# Tuning a nanobody against a VCBS repeat protein

The surface this nanobody covers is built from strands, a short helix and loops rich in aspartate, with aromatic side chains scattered among the charges. It belongs to a VCBS repeat-containing protein from a Flavobacteriaceae bacterium.

Target sequence: MRKLFTLLLIPVSFFSQDIEITQPDFRDVELANKHSDIIKIYAWYDSLGKNTLIMTADRNCGDMRDEYCDLRAYHYTGKNKLLWDIKDYAEDQYGMFLNDIEFSDVDSDGIVEISILYQLGADDIYSVKLIMHENGKKYAIRGKTGFDYRDRCVYDYDMFGRNSFEYAKNSFRNHALGLFSDAYNCYSD

Starting nanobody: QVQLVESGGGLVQAGGSLRLSCAVSGRIFSNAGMGWFRQAPGKEREFVATIRWGRGKTLYADSVKGRFTISRDTAKNMVFLQMNSLKIEDTALYYCAVASPRFNRLSPDPEAYDYWGQGTQVTVSS

Computed backbone of the complex, before any changes:
């Protein structure tokens, strides 16, 4: 598939500025020298200035090219100042799969929200997560999806508690739930 | 890593039957989709059928429903396509494919499939 940038966020607002998400070659990104095992780099300009998101992962745990042992993300802004990072690990011997990275400005404040959707495992019923970051603040949905021994859909999630969407803006919560449901709700087949 | 080898293609008269096999090497997750696609000369690759590895939920293209049956044998790491009531328009190179587990639904879209075999030719004569 050709890269289709998240150009669907071309502003329809009065500001008329496009937030264009690019995927530069890591050899053209100075910050890449600080990281190993890079799988993706994203770059954009928004109200925080220049932004670089670097995704890294260890692939030495499975038979599939998109199967990761861990997953990490680093968001740099301004003069290469680290704004936030995340990391997560595969449990036991099962790998992780990155399902989506989505960029948005659902509250129209000119600061991009980054939503990272990933799964822990792929056998039967497995854990899934959405982690949204905006301006250094983290919000999470944690859930389960998949099929039980009778091939019946299991889908469950939690949007409450620490680092959740419980007290997030409604726009963030609604957007995140939409993304999570689209990705993991096996009842919607 | 994951590798796929198709077999069982050949020449068959219209109305006849043929069984394709796909041998898979490497680990396949229970929620992964295993698919068959086909490509006739001068045409784009077309979805035929897919099956969930673990518990066998299936999806078929409308053009093959009732005539083709996808199945799998997890102990032998194999996927099969039983093709009955073959038509001249079923003539194509048939590919076995494995979807990435990151796609949580069975998909007819070839972009959901990361691993492909080299194909086996099926030719239906009148």

Every structure and every verdict on binding here is computed, and none is measured. Numbering runs sequentially along each chain, without an antibody numbering scheme. Each candidate is compared with the parent sequence, the best design up to that point. Swaps are always in the nanobody, and the partners they contact are on the target.

## 1. Asn104Glu

Asn104, in CDR3, only brushes the target's Tyr126, Phe147, Ala183 and Tyr184. With glutamate there, the candidate is predicted to bind worse. Glu104 hydrogen bonds to Tyr126, but the nanobody's Arg52 loses its packing on Phe147. A charge may be poorly suited to this largely aromatic patch.

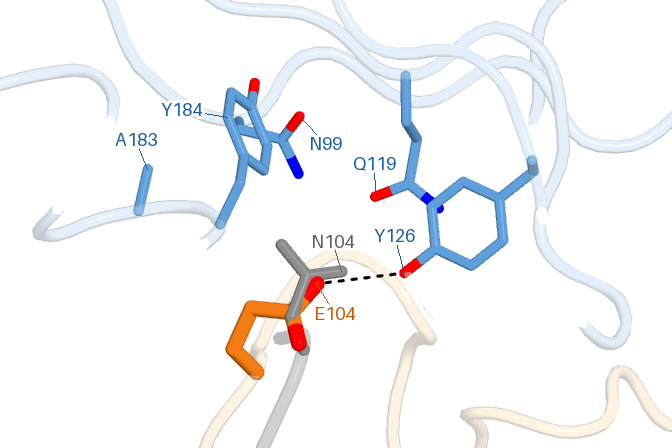
Asn104Glu, with the old side chain in gray, the new one in orange, and target residues including Tyr126 and Tyr184 in blue. In every panel, a dashed line is a polar contact in that particular model; a bond that most other predictions lack is treated as absent in the text.

## 2. Phe29Glu and Asp114Glu

Phe29, in CDR1, rests against Met64, Glu67, Phe97, Ala122 and Asp123, while Asp114, in CDR3, forms a salt bridge with Arg65. The modelled interface deteriorates sharply, leaving no reliable pose. Replacing a ring with an acid beside other acids is a plausible cause, though the swaps cannot be separated.

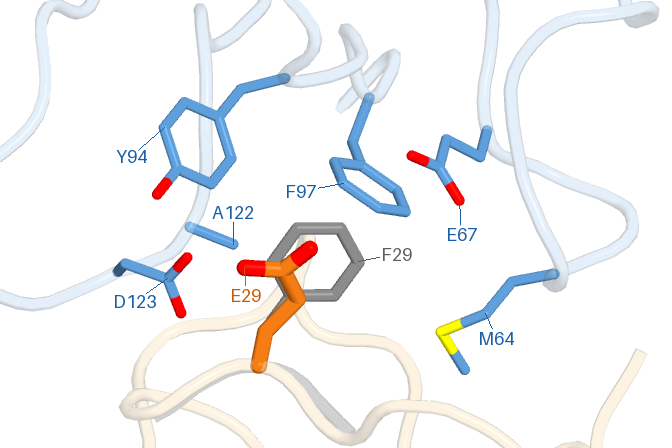
Phe29Glu overlaid on the parent's pose, near target Met64, Glu67, Phe97 and Asp123.

## 3. Arg27Ala and Arg102Ser

Arg27, in CDR1, pairs with Asp123, lies against Tyr94 and hydrogen bonds through its backbone to Asp63. Arg102, in CDR3, pairs with Asp66 and makes a backbone hydrogen bond to Asn99. This candidate is expected to be a much weaker binder, and its placement is uncertain. Losing both positive charges probably hurts on such an acidic surface.

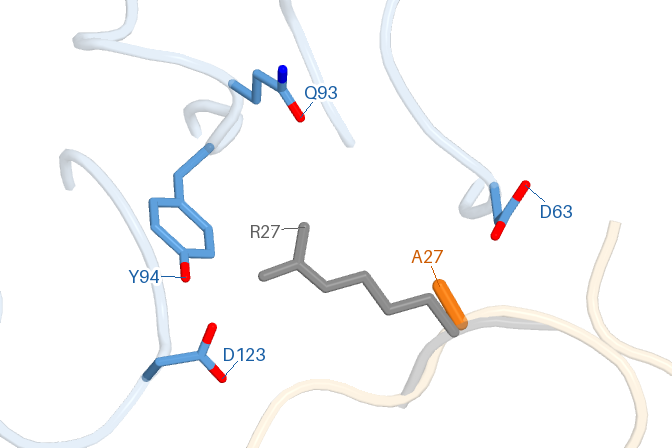
Arg27Ala overlaid on the parent's pose, with target Asp63, Tyr94 and Asp123.

## 4. Pro101Asn

Pro101, in CDR3, nestles against Met64, Phe97 and Ala122, and its backbone hydrogen bonds to Gln119. The variant underperforms badly in silico and finds no dependable binding position. Proline likely supplies both a compact nonpolar surface and a rigid backbone, which asparagine cannot replace.

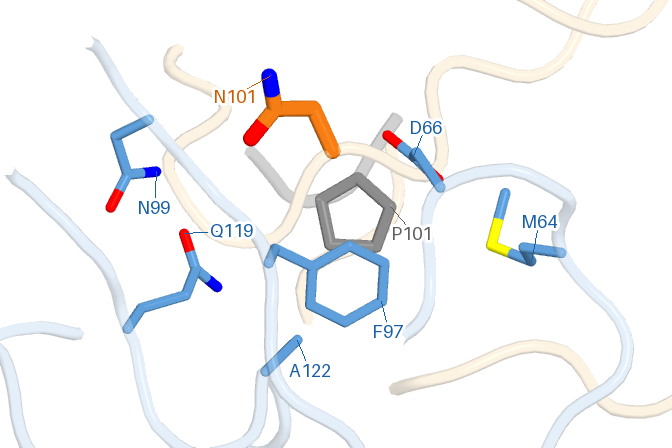
Pro101Asn overlaid on the parent's pose, among target Met64, Phe97, Gln119 and Ala122.

## 5. Gly26Asp and Arg55Asn

Gly26, in CDR1, grazes Asp63. Arg55, in CDR2, leans on Tyr149 and Asp151 and hydrogen bonds to the Tyr149 backbone. Predicted binding is essentially unchanged, so the parent sequence stays.

Asp26 brings a negative charge close to Asp63, and Asn55 touches only Asp151, but the nanobody's Arg52 gains a salt bridge with Asp189. Gains and losses may cancel.

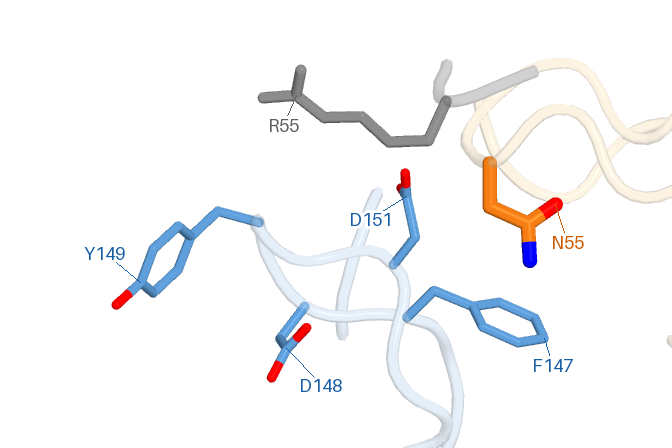
Arg55Asn beside target Tyr149 and Asp151.

## 6. Phe29Trp and Asn104Val

Phe29 occupies the patch around Met64 and Phe97, while Asn104 makes only glancing contact near Tyr184. The pair is predicted to bind better, and both swaps enter the parent sequence.

Trp29 keeps phenylalanine's partners and also reaches Tyr94, Gly95 and Gly121. Val104 settles against Thr145, Tyr184 and Cys186. Fuller nonpolar packing is the likely benefit, though this comparison cannot say which swap provides it.

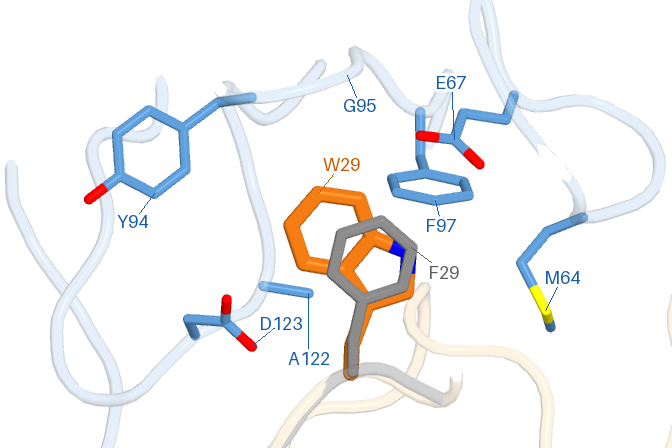
Phe29Trp with target Met64, Tyr94, Gly95, Phe97 and Asp123.

## 7. Arg52Leu

Arg52, in CDR2, now lies against Phe147 and forms salt bridges with Asp151 and Asp189. With leucine, the nanobody is predicted to bind more weakly. Leu52 makes no lasting contact. The nanobody's Arg55 takes over Phe147 and the Asp151 salt bridge, apparently without making up the loss.

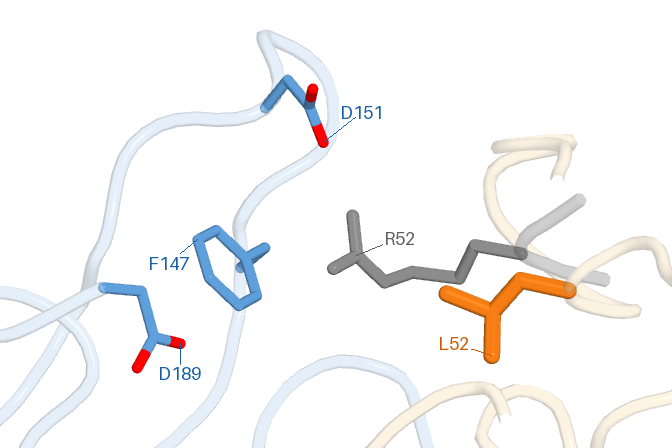
Arg52Leu with target Phe147, Asp151 and Asp189.

## 8. Arg102Asn

In the current parent sequence, Arg102 rests on Phe97 and its backbone hydrogen bonds to Asn99. The modelled interface deteriorates greatly. Asn102 still bonds to Asn99 but loses Phe97, suggesting that arginine's long side chain, and perhaps its charge, matter here.

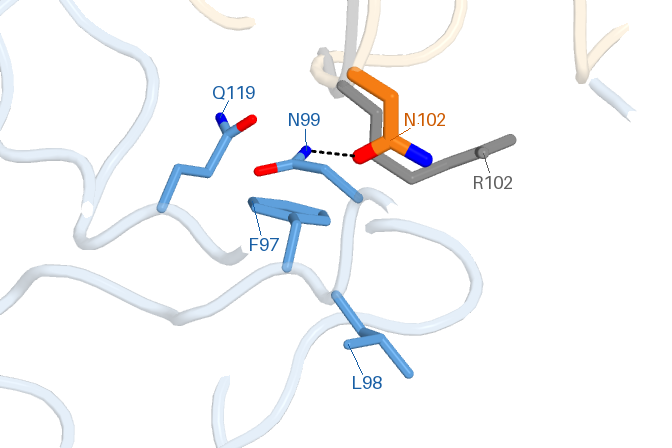
Arg102Asn near target Phe97 and Asn99.

## 9. Arg52Val

Valine replaces the arginine that spans Phe147, Asp151 and Asp189. The result underperforms in silico. Like leucine, Val52 has no persistent partner, and the nanobody's Ser30 again loses hydrogen bonds to Asp123. The position seems to need both reach and positive charge.

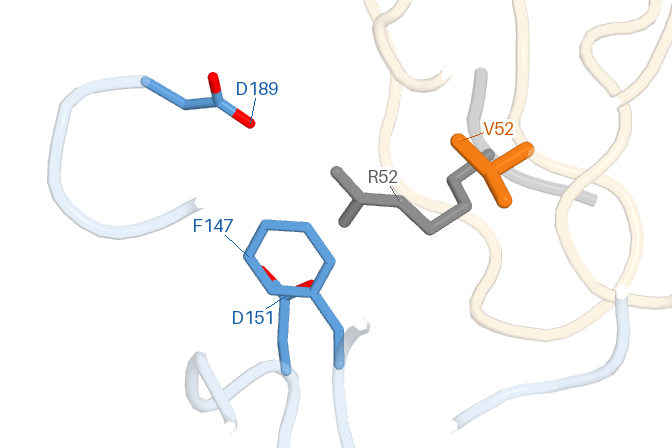
Arg52Val facing target Phe147, Asp151 and Asp189.

## 10. Arg55Gly

Arg55 sits against Tyr149 and Asp151 without forming a salt bridge. The glycine variant is predicted to bind more tightly and becomes the parent sequence.

Gly55 itself hardly meets the target. Elsewhere in the nanobody, Asn31 gains hydrogen bonds to the backbones of Ala122 and Phe147, and the Lys57 backbone bonds to Asp151, while a few CDR1 contacts fade. Glycine's small size or flexibility may let the loops settle better.

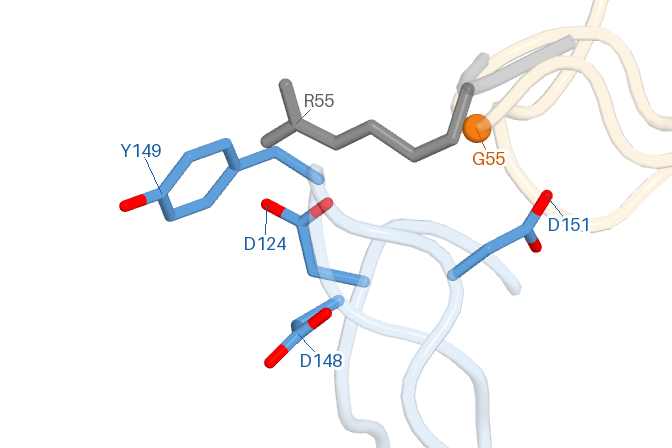
Arg55Gly near target Asp148, Tyr149 and Asp151.

## 11. Val98Ile

Val98, at the base of CDR3, scarcely reaches Met64. The candidate performs about the same in silico and is not kept. Ile98 makes no consistent contact, so the extra carbon seems to add little.

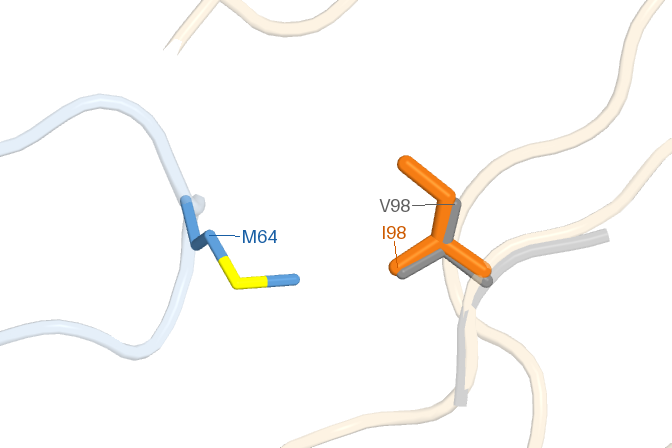
Val98Ile beside target Met64.

## 12. Val104Asn

This swap restores the starting residue where valine touches Phe147, Tyr184 and Cys186. The modelled interface is about as good as before, and Val104 stays. Asn104 returns to skimming the surface at little apparent cost, which suggests that Trp29 supplied most of candidate 6's gain, although the background now includes Gly55.

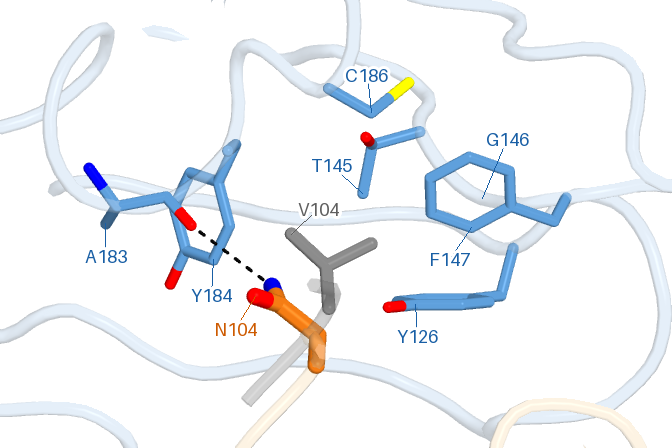
Val104Asn with target Tyr126, Phe147, Tyr184 and Cys186.

## 13. Ser30Trp

Ser30, in CDR1, touches Asp123, bonds to it through its own backbone, and hydrogen bonds to the backbone of Asp124. A much weaker binder is expected from this swap.

Trp30 lies against Asp123, Asp124 and Tyr149 and bonds to the backbones of Phe147 and Asp148. However, serine's hydrogen bonds disappear, as does the one from the nanobody's Lys57 to Asp151. A rigid, bulky ring may fit poorly between these acidic loops, despite touching more of them.

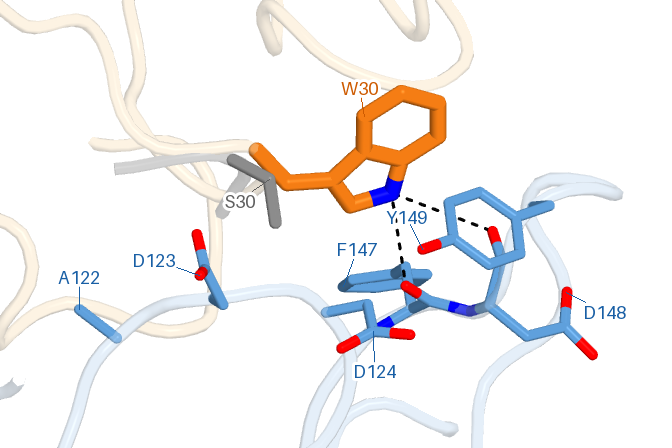
Ser30Trp among target Asp123, Asp124, Asp148 and Tyr149.

## 14. Trp29Asp and Pro101Arg

Trp29 covers a patch that includes Tyr94, Phe97 and Ala122. Pro101 shares the last two partners and also contacts Met64 and Gln119. The candidate is predicted to bind far worse, with no trustworthy pose. Both swaps put charges against largely nonpolar surface, so either or both could be responsible.

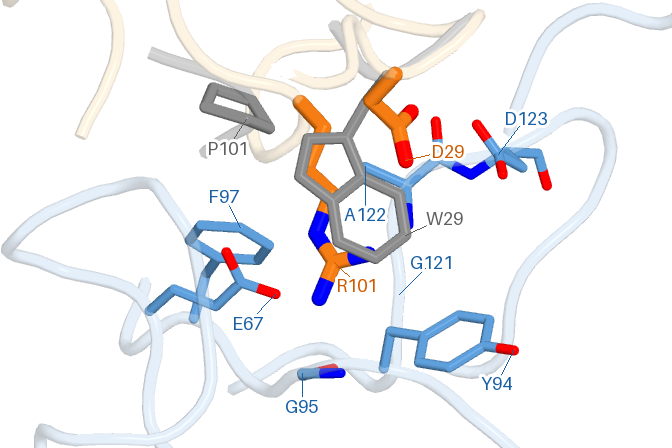
Trp29Asp and Pro101Arg overlaid on the parent's pose, with target Tyr94, Phe97, Ala122 and Asp123.

## 15. Ser30Arg

Arginine replaces the serine that hydrogen bonds to Asp123 and Asp124. This candidate outperforms the parent sequence in silico and takes its place.

Arg30 keeps the backbone bond to Asp123 while reaching Tyr149 and the Asp148 backbone. Nearby, the nanobody's Arg27 switches its salt bridge from Asp123 to Glu67. Tryptophan also reached Asp148 and Tyr149, so the advantage probably lies in arginine's flexibility and positive charge, even without a salt bridge of its own.

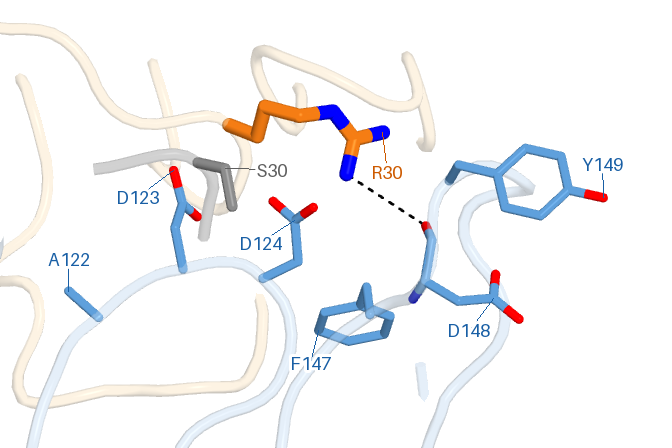
Ser30Arg with target Asp123, Asp124, Asp148 and Tyr149.

## 16. Arg27Asn and Val104Met

Arg27 pairs with Glu67, rests on Met64 and Tyr94, and bonds to the Gln93 backbone. Val104 touches Tyr184 and Cys186. Together, the swaps are predicted to make binding much weaker.

Asn27 loses steady contact, and the nanobody's Asn31 sheds hydrogen bonds to Ala122 and Asp123. Met104 keeps valine's partners and adds Thr145. That makes the missing arginine the likelier cause, though neither swap is tested alone.

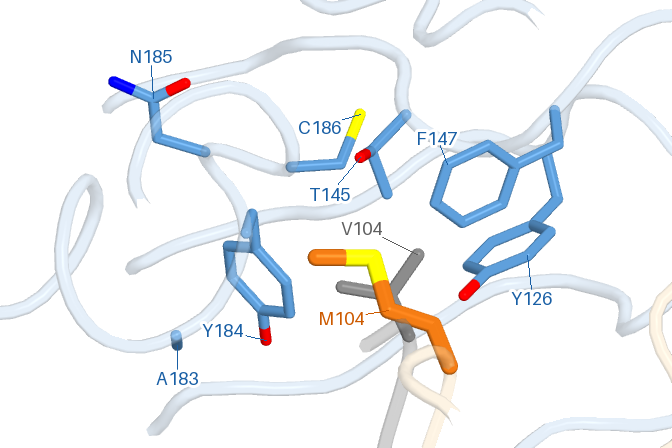
Val104Met with target Thr145, Tyr184 and Cys186.

## What this target wants

The best design is candidate 15, carrying Phe29Trp, Ser30Arg, Arg55Gly and Asn104Val. It is predicted to bind far better than the starting nanobody, with a confidently modelled interface.

Final nanobody: QVQLVESGGGLVQAGGSLRLSCAVSGRIWRNAGMGWFRQAPGKEREFVATIRWGGGKTLYADSVKGRFTISRDTAKNMVFLQMNSLKIEDTALYYCAVASPRFVRLSPDPEAYDYWGQGTQVTVSS

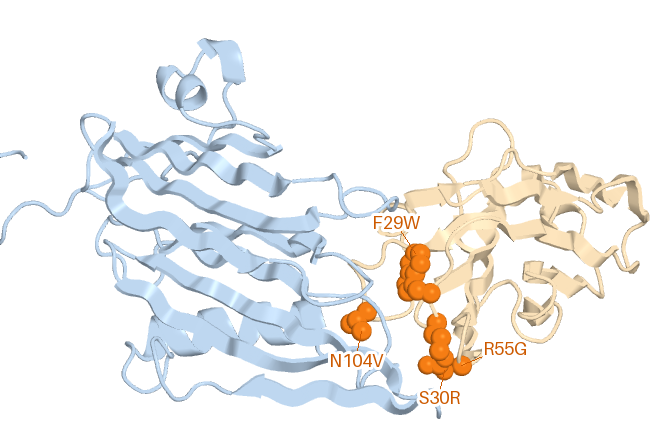
The final complex, with the target in pale blue, the nanobody in pale orange and the changed side chains as orange spheres.

The predictions favor a nonpolar center facing the target's Met64 and Phe97, with a large aromatic at nanobody position 29 and proline at 101. Around it they favor arginine: at 52 for Asp151 and Asp189, at 30 for the Asp123 and Asp148 loops, at 102 against Phe97, and probably at 27 for Glu67. Asn31, Arg105, Asp114 and Tyr115 add polar contacts, though none is varied alone.

Arginine is not preferred everywhere, since glycine does better at 55. Position 104 accepts valine or asparagine, and 98 accepts valine or isoleucine. The models argue against polar or charged residues in the nonpolar center, glutamate at 104, tryptophan at 30, and shorter, uncharged replacements for the anchoring arginines.